# A nanobody against an archaeal winged helix-turn-helix protein

The target was a winged helix-turn-helix domain-containing protein from Nitrososphaerota.

Target sequence: MKDAEINSKLIQIIKENNSNPKGISKTELARVFIERWGSSKNMIWDYIIDLIDTGKVEFRKVTKSQYTLFYVP

Starting nanobody, numbered sequentially along the chain: EVQLVESGGGLVQPGGSLRLSCVGSGRSLSDLRMGWYRQAPGQEPEFLARILSGGRLRYADSVKGRFTISRDLAKSTVYLQMDYLKPEDTAVYYCNAIDVEGFEEAWGQGTQVTVSS

Predicted starting complex, target first:
Amino acid sequence: MKDAEINSKLIQIIKENNSNPKGISKTELARVFIERWGSSKNMIWDYIIDLIDTGKVEFRKVTKSQYTLFYVP
Amino acid sequence: EVQLVESGGGLVQPGGSLRLSCVGSGRSLSDLRMGWYRQAPGQEPEFLARILSGGRLRYADSVKGRFTISRDLAKSTVYLQMDYLKPEDTAVYYCNAIDVEGFEEAWGQGTQVTVSS
Repeated sequence: MKDAEINSKLIQIIKENNSNPKGISKTELARVFIERWGSSKNMIWDYIIDLIDTGKVEFRKVTKSQYTLFYVP
Repeated sequence: EVQLVESGGGLVQPGGSLRLSCVGSGRSLSDLRMGWYRQAPGQEPEFLARILSGGRLRYADSVKGRFTISRDLAKSTVYLQMDYLKPEDTAVYYCNAIDVEGFEEAWGQGTQVTVSS
């Protein structure tokens, strides 16, 4: 699976959850991605970081102790 | 909790070089994804470089070939070597760390780099 394809699929999952005020946790994002396309958890973290670095995705603090991911339109 | 302190900024002529340092404390840097951003006045922060898992390196296209990120884990330090500097590289440079387990970012205070005749 190519990098652009992985990014597109991660964005798809994050977008599906953007209307949820709690967004999507990194653990749930990884679980959904692995369930759909079968990939290692450590590889997914680096792709998520790339999406944050390029401004497509951000962490938001949704409770005092929890950050989740949101798609940045 | 990780704390980051940048140093090494300053005034340099076009075509010159600078090496920025970022000293981390509170956590081992091997557990973090260390990187660099910059922000010029009136602009959004710009990603520059990151050290990923397995030691893989990522660079923004705007600096690829001119900037080099590296680290010295024994000194808890991450470096940004900047060569062939241009006036458009003028910005405040920030060290950044991502803790993938906690989904948290840490930022340094920034160090000013000015490239001018």

None of these binders was made or assayed; all structures and binding effects are computed predictions.

## CDR3 and the target's strands

The first variant carried E105M, in the binder's CDR3, where the glutamate had no steady target contact. With this mutation applied, predicted binding was enhanced, and the variant became the running best. M105 packed against the target's strand residues F59 and Y67 and formed a backbone hydrogen bond with Y67. A flexible, nonpolar side chain probably suited these aromatic rings better than a carboxylate.

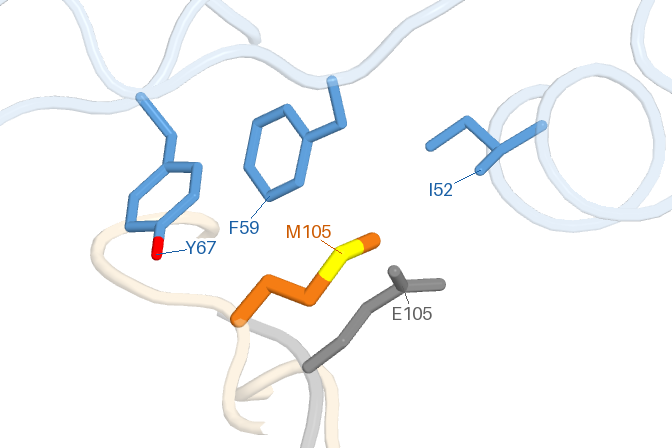
E105M near target I52, F59 and Y67, with the old side chain gray, the new one orange and target residues blue. In every panel, a dashed line is a polar contact in that particular model; only those that persist from model to model count as bonds in the text.

## Across the three binding loops

The next variant combined R50K in CDR2 with G102R in CDR3. Binder R50 had packed on target I49 and formed a salt bridge with target D53, while G102 had grazed target W45, F59 and Y67. In the computational screen, the pair was predicted to weaken binding greatly and was dropped. No reliable binding pose emerged. Lysine preserves charge but lacks arginine's reach and flat guanidinium group, a possible explanation, although this variant could not separate the mutations.

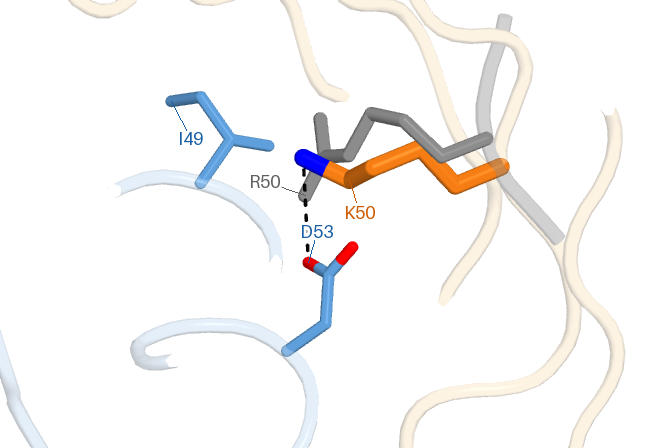
R50K beside target I49 and D53.

S30G in CDR1 was paired with S53D in CDR2. Binder S30 had no lasting contact, and S53 had hydrogen-bonded to target D46 through both backbone and side chain. The predicted result was a gain in binding, and both mutations entered the running best. G30 remained out of contact, while binder D53 kept the backbone bond but placed its negative charge near target D46. These contacts did not explain the gain, and neither mutation could be credited alone.

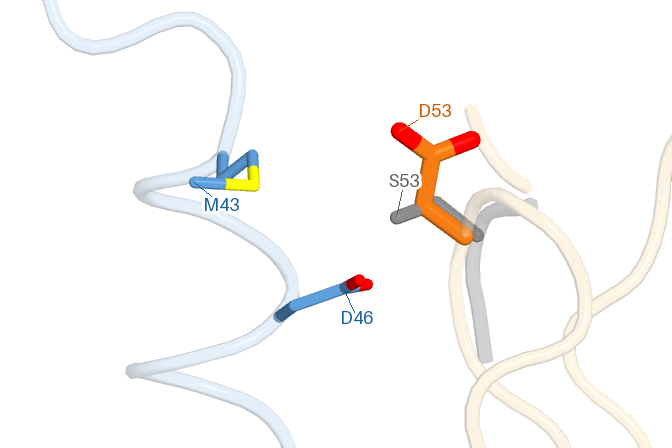
S53D beside target M43 and D46.

E101Y and E104S replaced two binder glutamates in CDR3, which had respectively brushed target K26 and packed on target Y67. This variant was predicted to bind less well than the running best and was set aside. Y101 still only brushed K26, and S104 still lay against Y67. Binder F103 gained packing on K26, but M105 lost its packing on Y67. That loss, or the removal of negative charge near the lysine, may have contributed.

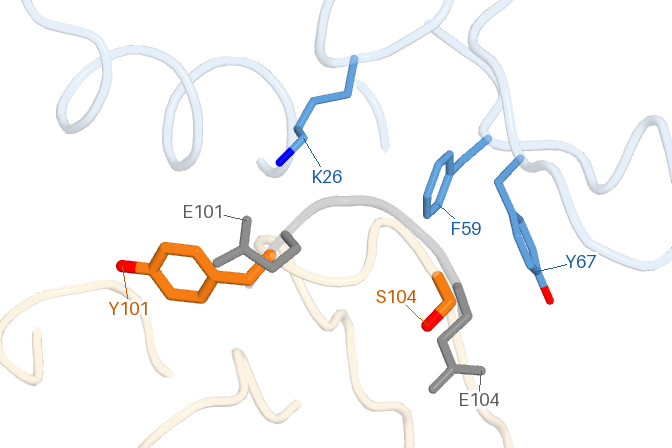
E101Y and E104S with target K26, F59 and Y67.

## The target's helical face

R33S in CDR1 and R50Q in CDR2 removed binder arginines that had packed on target I49 and formed salt bridges with target D46 and D53, respectively. Under these mutations, the modelled interface became far weaker, and neither was kept. No dependable pose was found. Shorter, neutral side chains presumably could not complement this acidic surface, though their separate effects were unresolved.

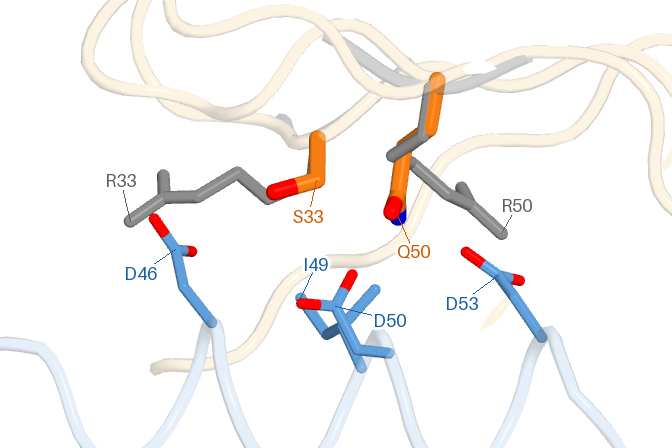
R33S and R50Q, overlaid on the earlier design's pose, with target D46, I49, D50 and D53.

D53G removed the binder aspartate whose backbone bonded to target D46 and whose charge lay close to it. With glycine in place, predicted binding was reduced, so the aspartate stayed. The backbone bond survived, and binder F103 gained packing on target K26. Relieving the apparent repulsion thus brought no net benefit; glycine may have made CDR2 too flexible.

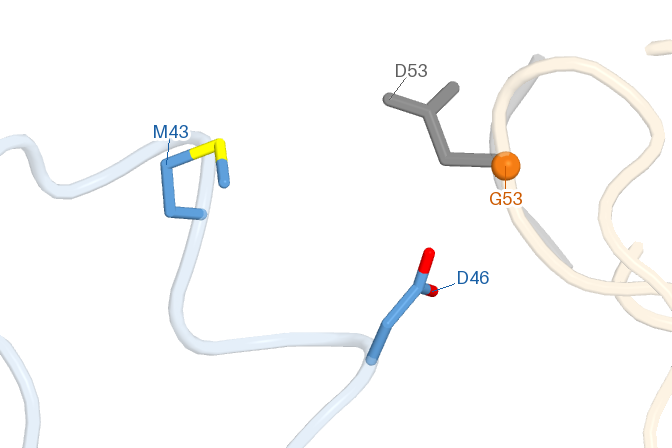
Binder D53G beside target M43 and D46.

I98M altered a binder CDR3 residue that had packed on target W45 and I49. The screen predicted weaker binding, and I98 was retained. Methionine kept I49 but exchanged W45 for target I52. The branched, more rigid isoleucine probably fitted this hydrophobic patch better.

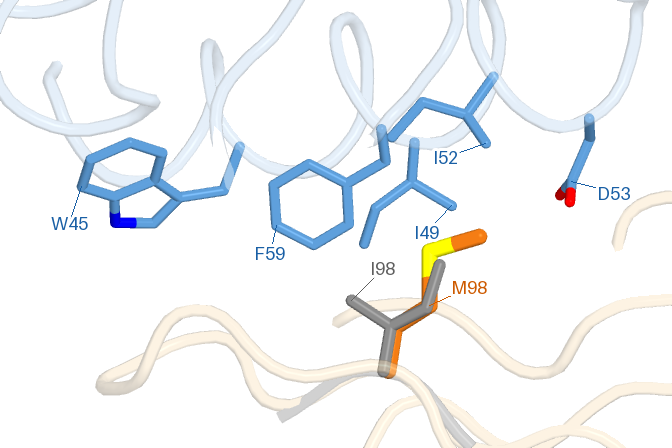
I98M among target W45, I49, I52, D53 and F59.

R50H replaced the binder arginine that lay on target I49 and paired with target D53. The computed result was a large loss relative to the running best, which stood unchanged. The variant had no credible pose. Histidine, shorter and mostly neutral, was unlikely to sustain the salt bridge, and this single mutation showed how much the prediction depended on R50.

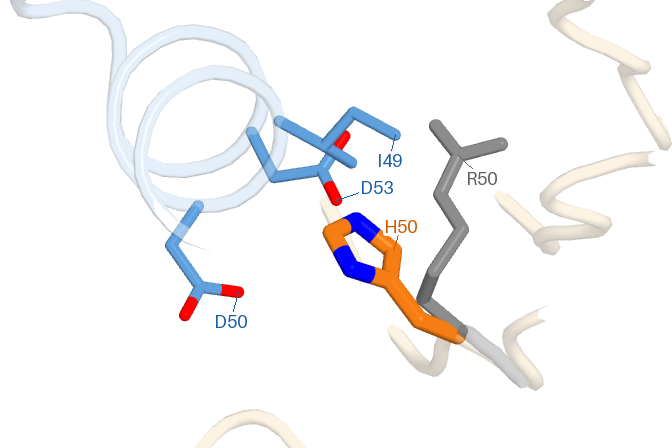
R50H, overlaid on the earlier design's pose, with target I49, D50 and D53.

L52R in CDR2 came with V100P in CDR3. Binder L52 had packed on target D46 and I49, whereas V100 had only skimmed target K26 and W45. The variant was predicted to associate far less readily and was discarded. No pose could be assigned with confidence. Another arginine might have crowded those already around target D46, or proline might have distorted CDR3.

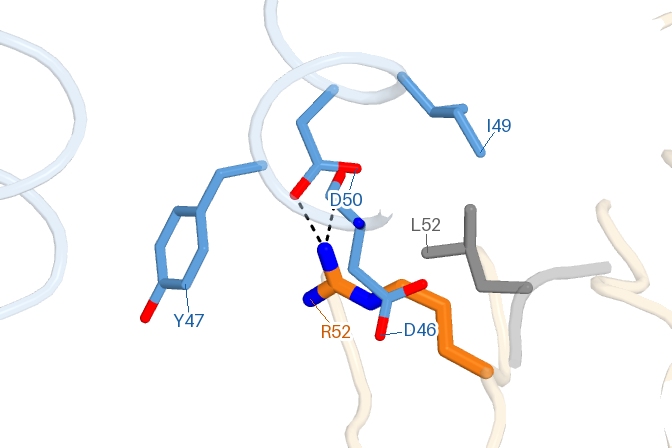
L52R near target D46, Y47, I49 and D50.

R50Y put an aromatic ring in place of the binder arginine contacting target I49 and D53. Under this mutation, the predicted interface became far weaker, and R50 remained. Again there was no reliable pose. Tyrosine offered a packing surface but no charge. Since the lysine-containing variant had also fared badly, this site appeared to need arginine's shape as well as its charge.

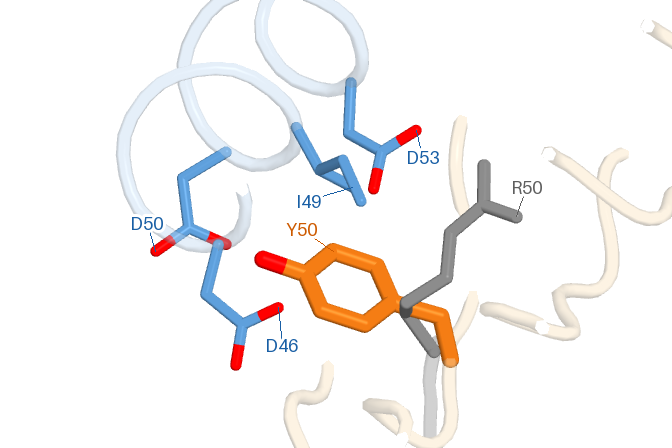
R50Y, overlaid on the earlier design's pose, with target D46, I49, D50 and D53.

## CDR3 and the CDR2 rim

D53S was combined with V100P, changing the binder aspartate backbone-bonded to target D46 and the valine skimming target K26 and W45. With both applied, predicted binding was reduced, and neither was carried forward. Serine restored the side-chain hydrogen bond to D46, and proline packed on W45, but the pose shifted. Binder F103 gained target K26, W45 and I48, while E104 lost its packing on target Y67 and M105 lost both its F59 packing and its Y67 backbone bond. Loosening from the strands probably outweighed the new contacts. Because proline permitted a pose here, L52R seemed the likelier cause of the earlier large loss.

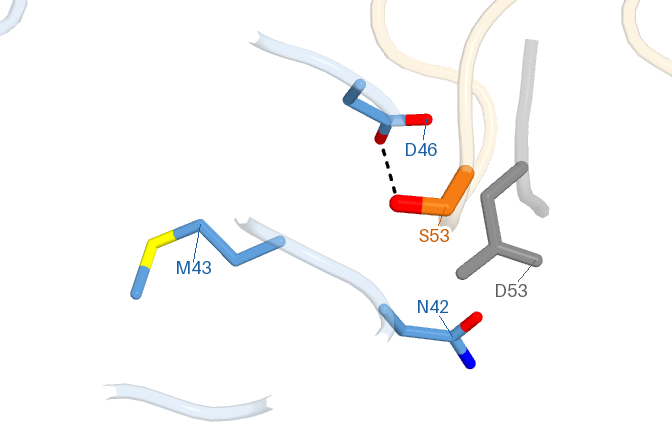
Binder D53S beside target N42, M43 and D46.

G102R was then introduced alone, at the binder glycine that had grazed target W45, F59 and Y67. The screen predicted much stronger binding, making this the running best. R102 itself made no steady contact, but binder V100 now packed on W45, and F103 on K26 and W45. The effect was probably indirect, with the loss of a flexible glycine settling CDR3 against the target. It also pointed to R50K as the liability in the earlier pairing.

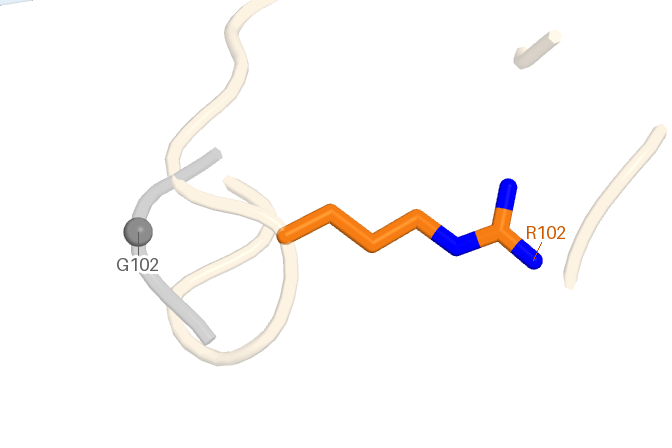
G102R, with the earlier binder overlaid on the variant's pose and no target residue near enough to draw.

L52I changed the branching of the binder leucine that packed on target D46 and I49. The predicted result was approximate parity with the running best, which kept leucine. Isoleucine retained D46 but lost I49, while binder R58 gained a hydrogen bond to the D46 backbone and packing on target D50. These changes may have offset each other.

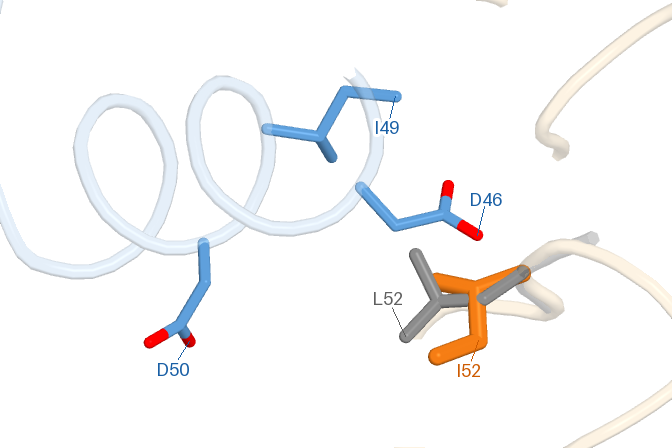
Binder L52I beside target D46, I49 and D50.

D53F and F103I changed the binder aspartate beside target D46 and the CDR3 phenylalanine that packed on target K26, W45, F59 and L69. This variant was predicted to associate far less readily and was not kept. Binder F53 preserved the backbone bond and packed on target N42, but I103 reached only K26 and F59. Backbone bonds from binder E101 to K26 and from M105 to target Y67 disappeared, as did E104's packing on Y67. The smaller residue at 103 plausibly unseated CDR3, although D53F may have contributed.

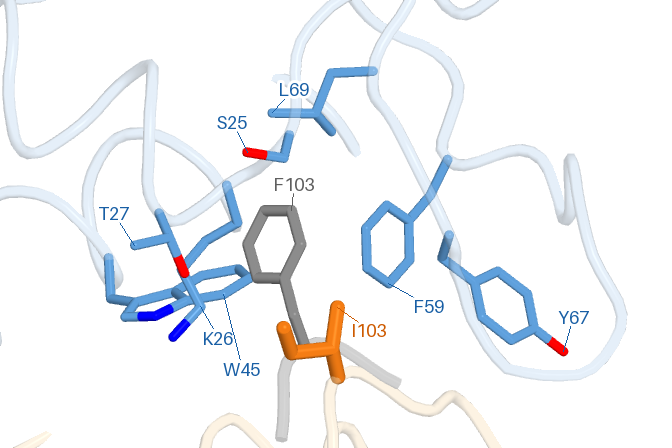
F103I among target K26, W45, F59, Y67 and L69.

D53L and F103M replaced the same binder residues, the aspartate at target D46 and the ring spanning target K26, W45, F59 and L69. Under these mutations, the modelled interface became weaker, and both were dropped. Binder L53 kept the backbone bond and packed on target M43, while M103 held only K26 and W45. Binder I98 gained packing on W45 and V100 a backbone bond to it, but V100 and E101 lost their backbone bonds to K26. Methionine seemed unable to span the pocket as the ring had, though its effect was not isolated.

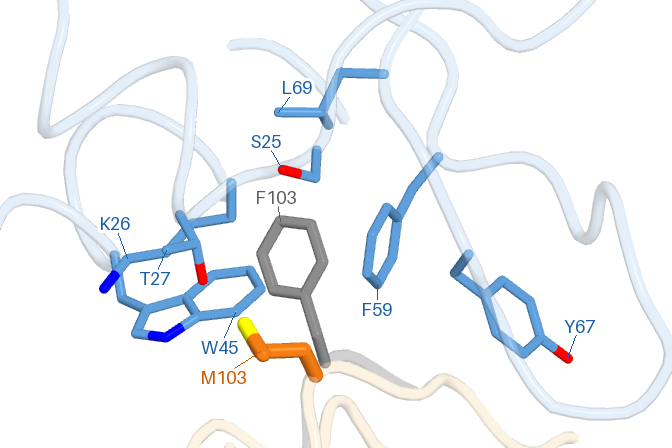
F103M among target K26, W45, F59, Y67 and L69.

R58K exchanged the binder CDR2 arginine that formed a salt bridge with target D50. With lysine in place, predicted binding was roughly maintained, and the running best kept arginine. K58 preserved the salt bridge and also packed on D50, suggesting that either long cation could serve here.

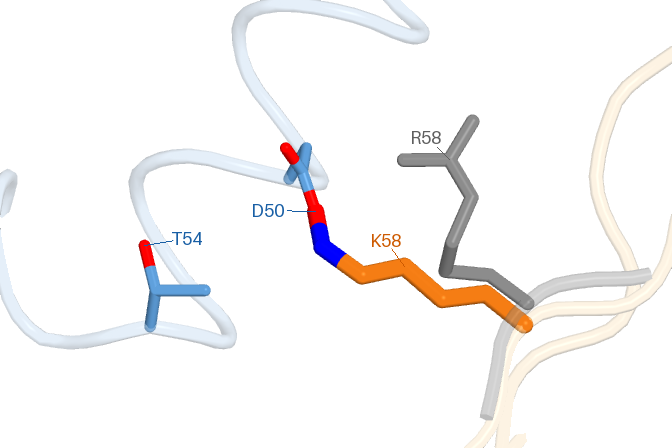
R58K beside target D50 and T54.

## The assembled interface

The best design overall carried S30G, S53D, G102R and E105M. It had a confidently modelled interface and was predicted to bind far better than the starting nanobody.

Final sequence: EVQLVESGGGLVQPGGSLRLSCVGSGRSLGDLRMGWYRQAPGQEPEFLARILDGGRLRYADSVKGRFTISRDLAKSTVYLQMDYLKPEDTAVYYCNAIDVERFEMAWGQGTQVTVSS

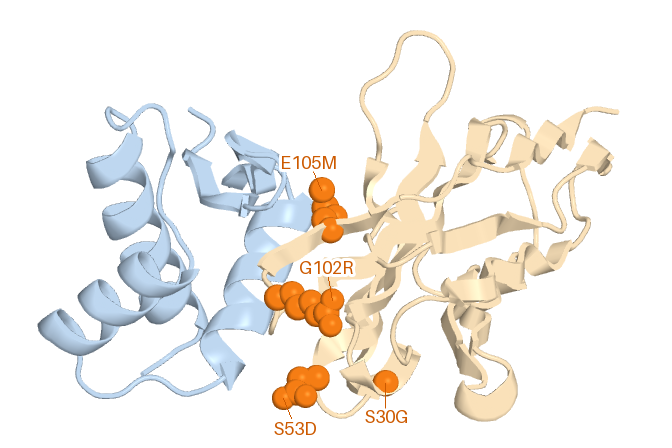
The final complex, with the target pale blue, the binder pale orange and the mutated side chains as orange spheres.

The predictions favored positive charges facing the target's acidic helix: binder R33 and R56 at D46, arginine or lysine at binder 58 opposite D50, and above all R50 at target D53, which framework Y37 and F47 also contacted. Every variant lacking R50 lost its reliable pose. Around target I49, they favored branched hydrophobic residues, with isoleucine at binder 98 and leucine or isoleucine at 52.

In CDR3, the predictions favored an aromatic F103 among target K26, W45, F59 and L69, a nonpolar M105 on F59 and Y67, and arginine over glycine at 102, even without a direct contact. At binder 53, aspartate outperformed glycine despite the neighboring target acid. Changes best avoided were replacing R50 and, less certainly because they came in pairs, putting arginine at 52, proline at 100 or a nonaromatic residue at 103, or removing the glutamates at 101 and 104.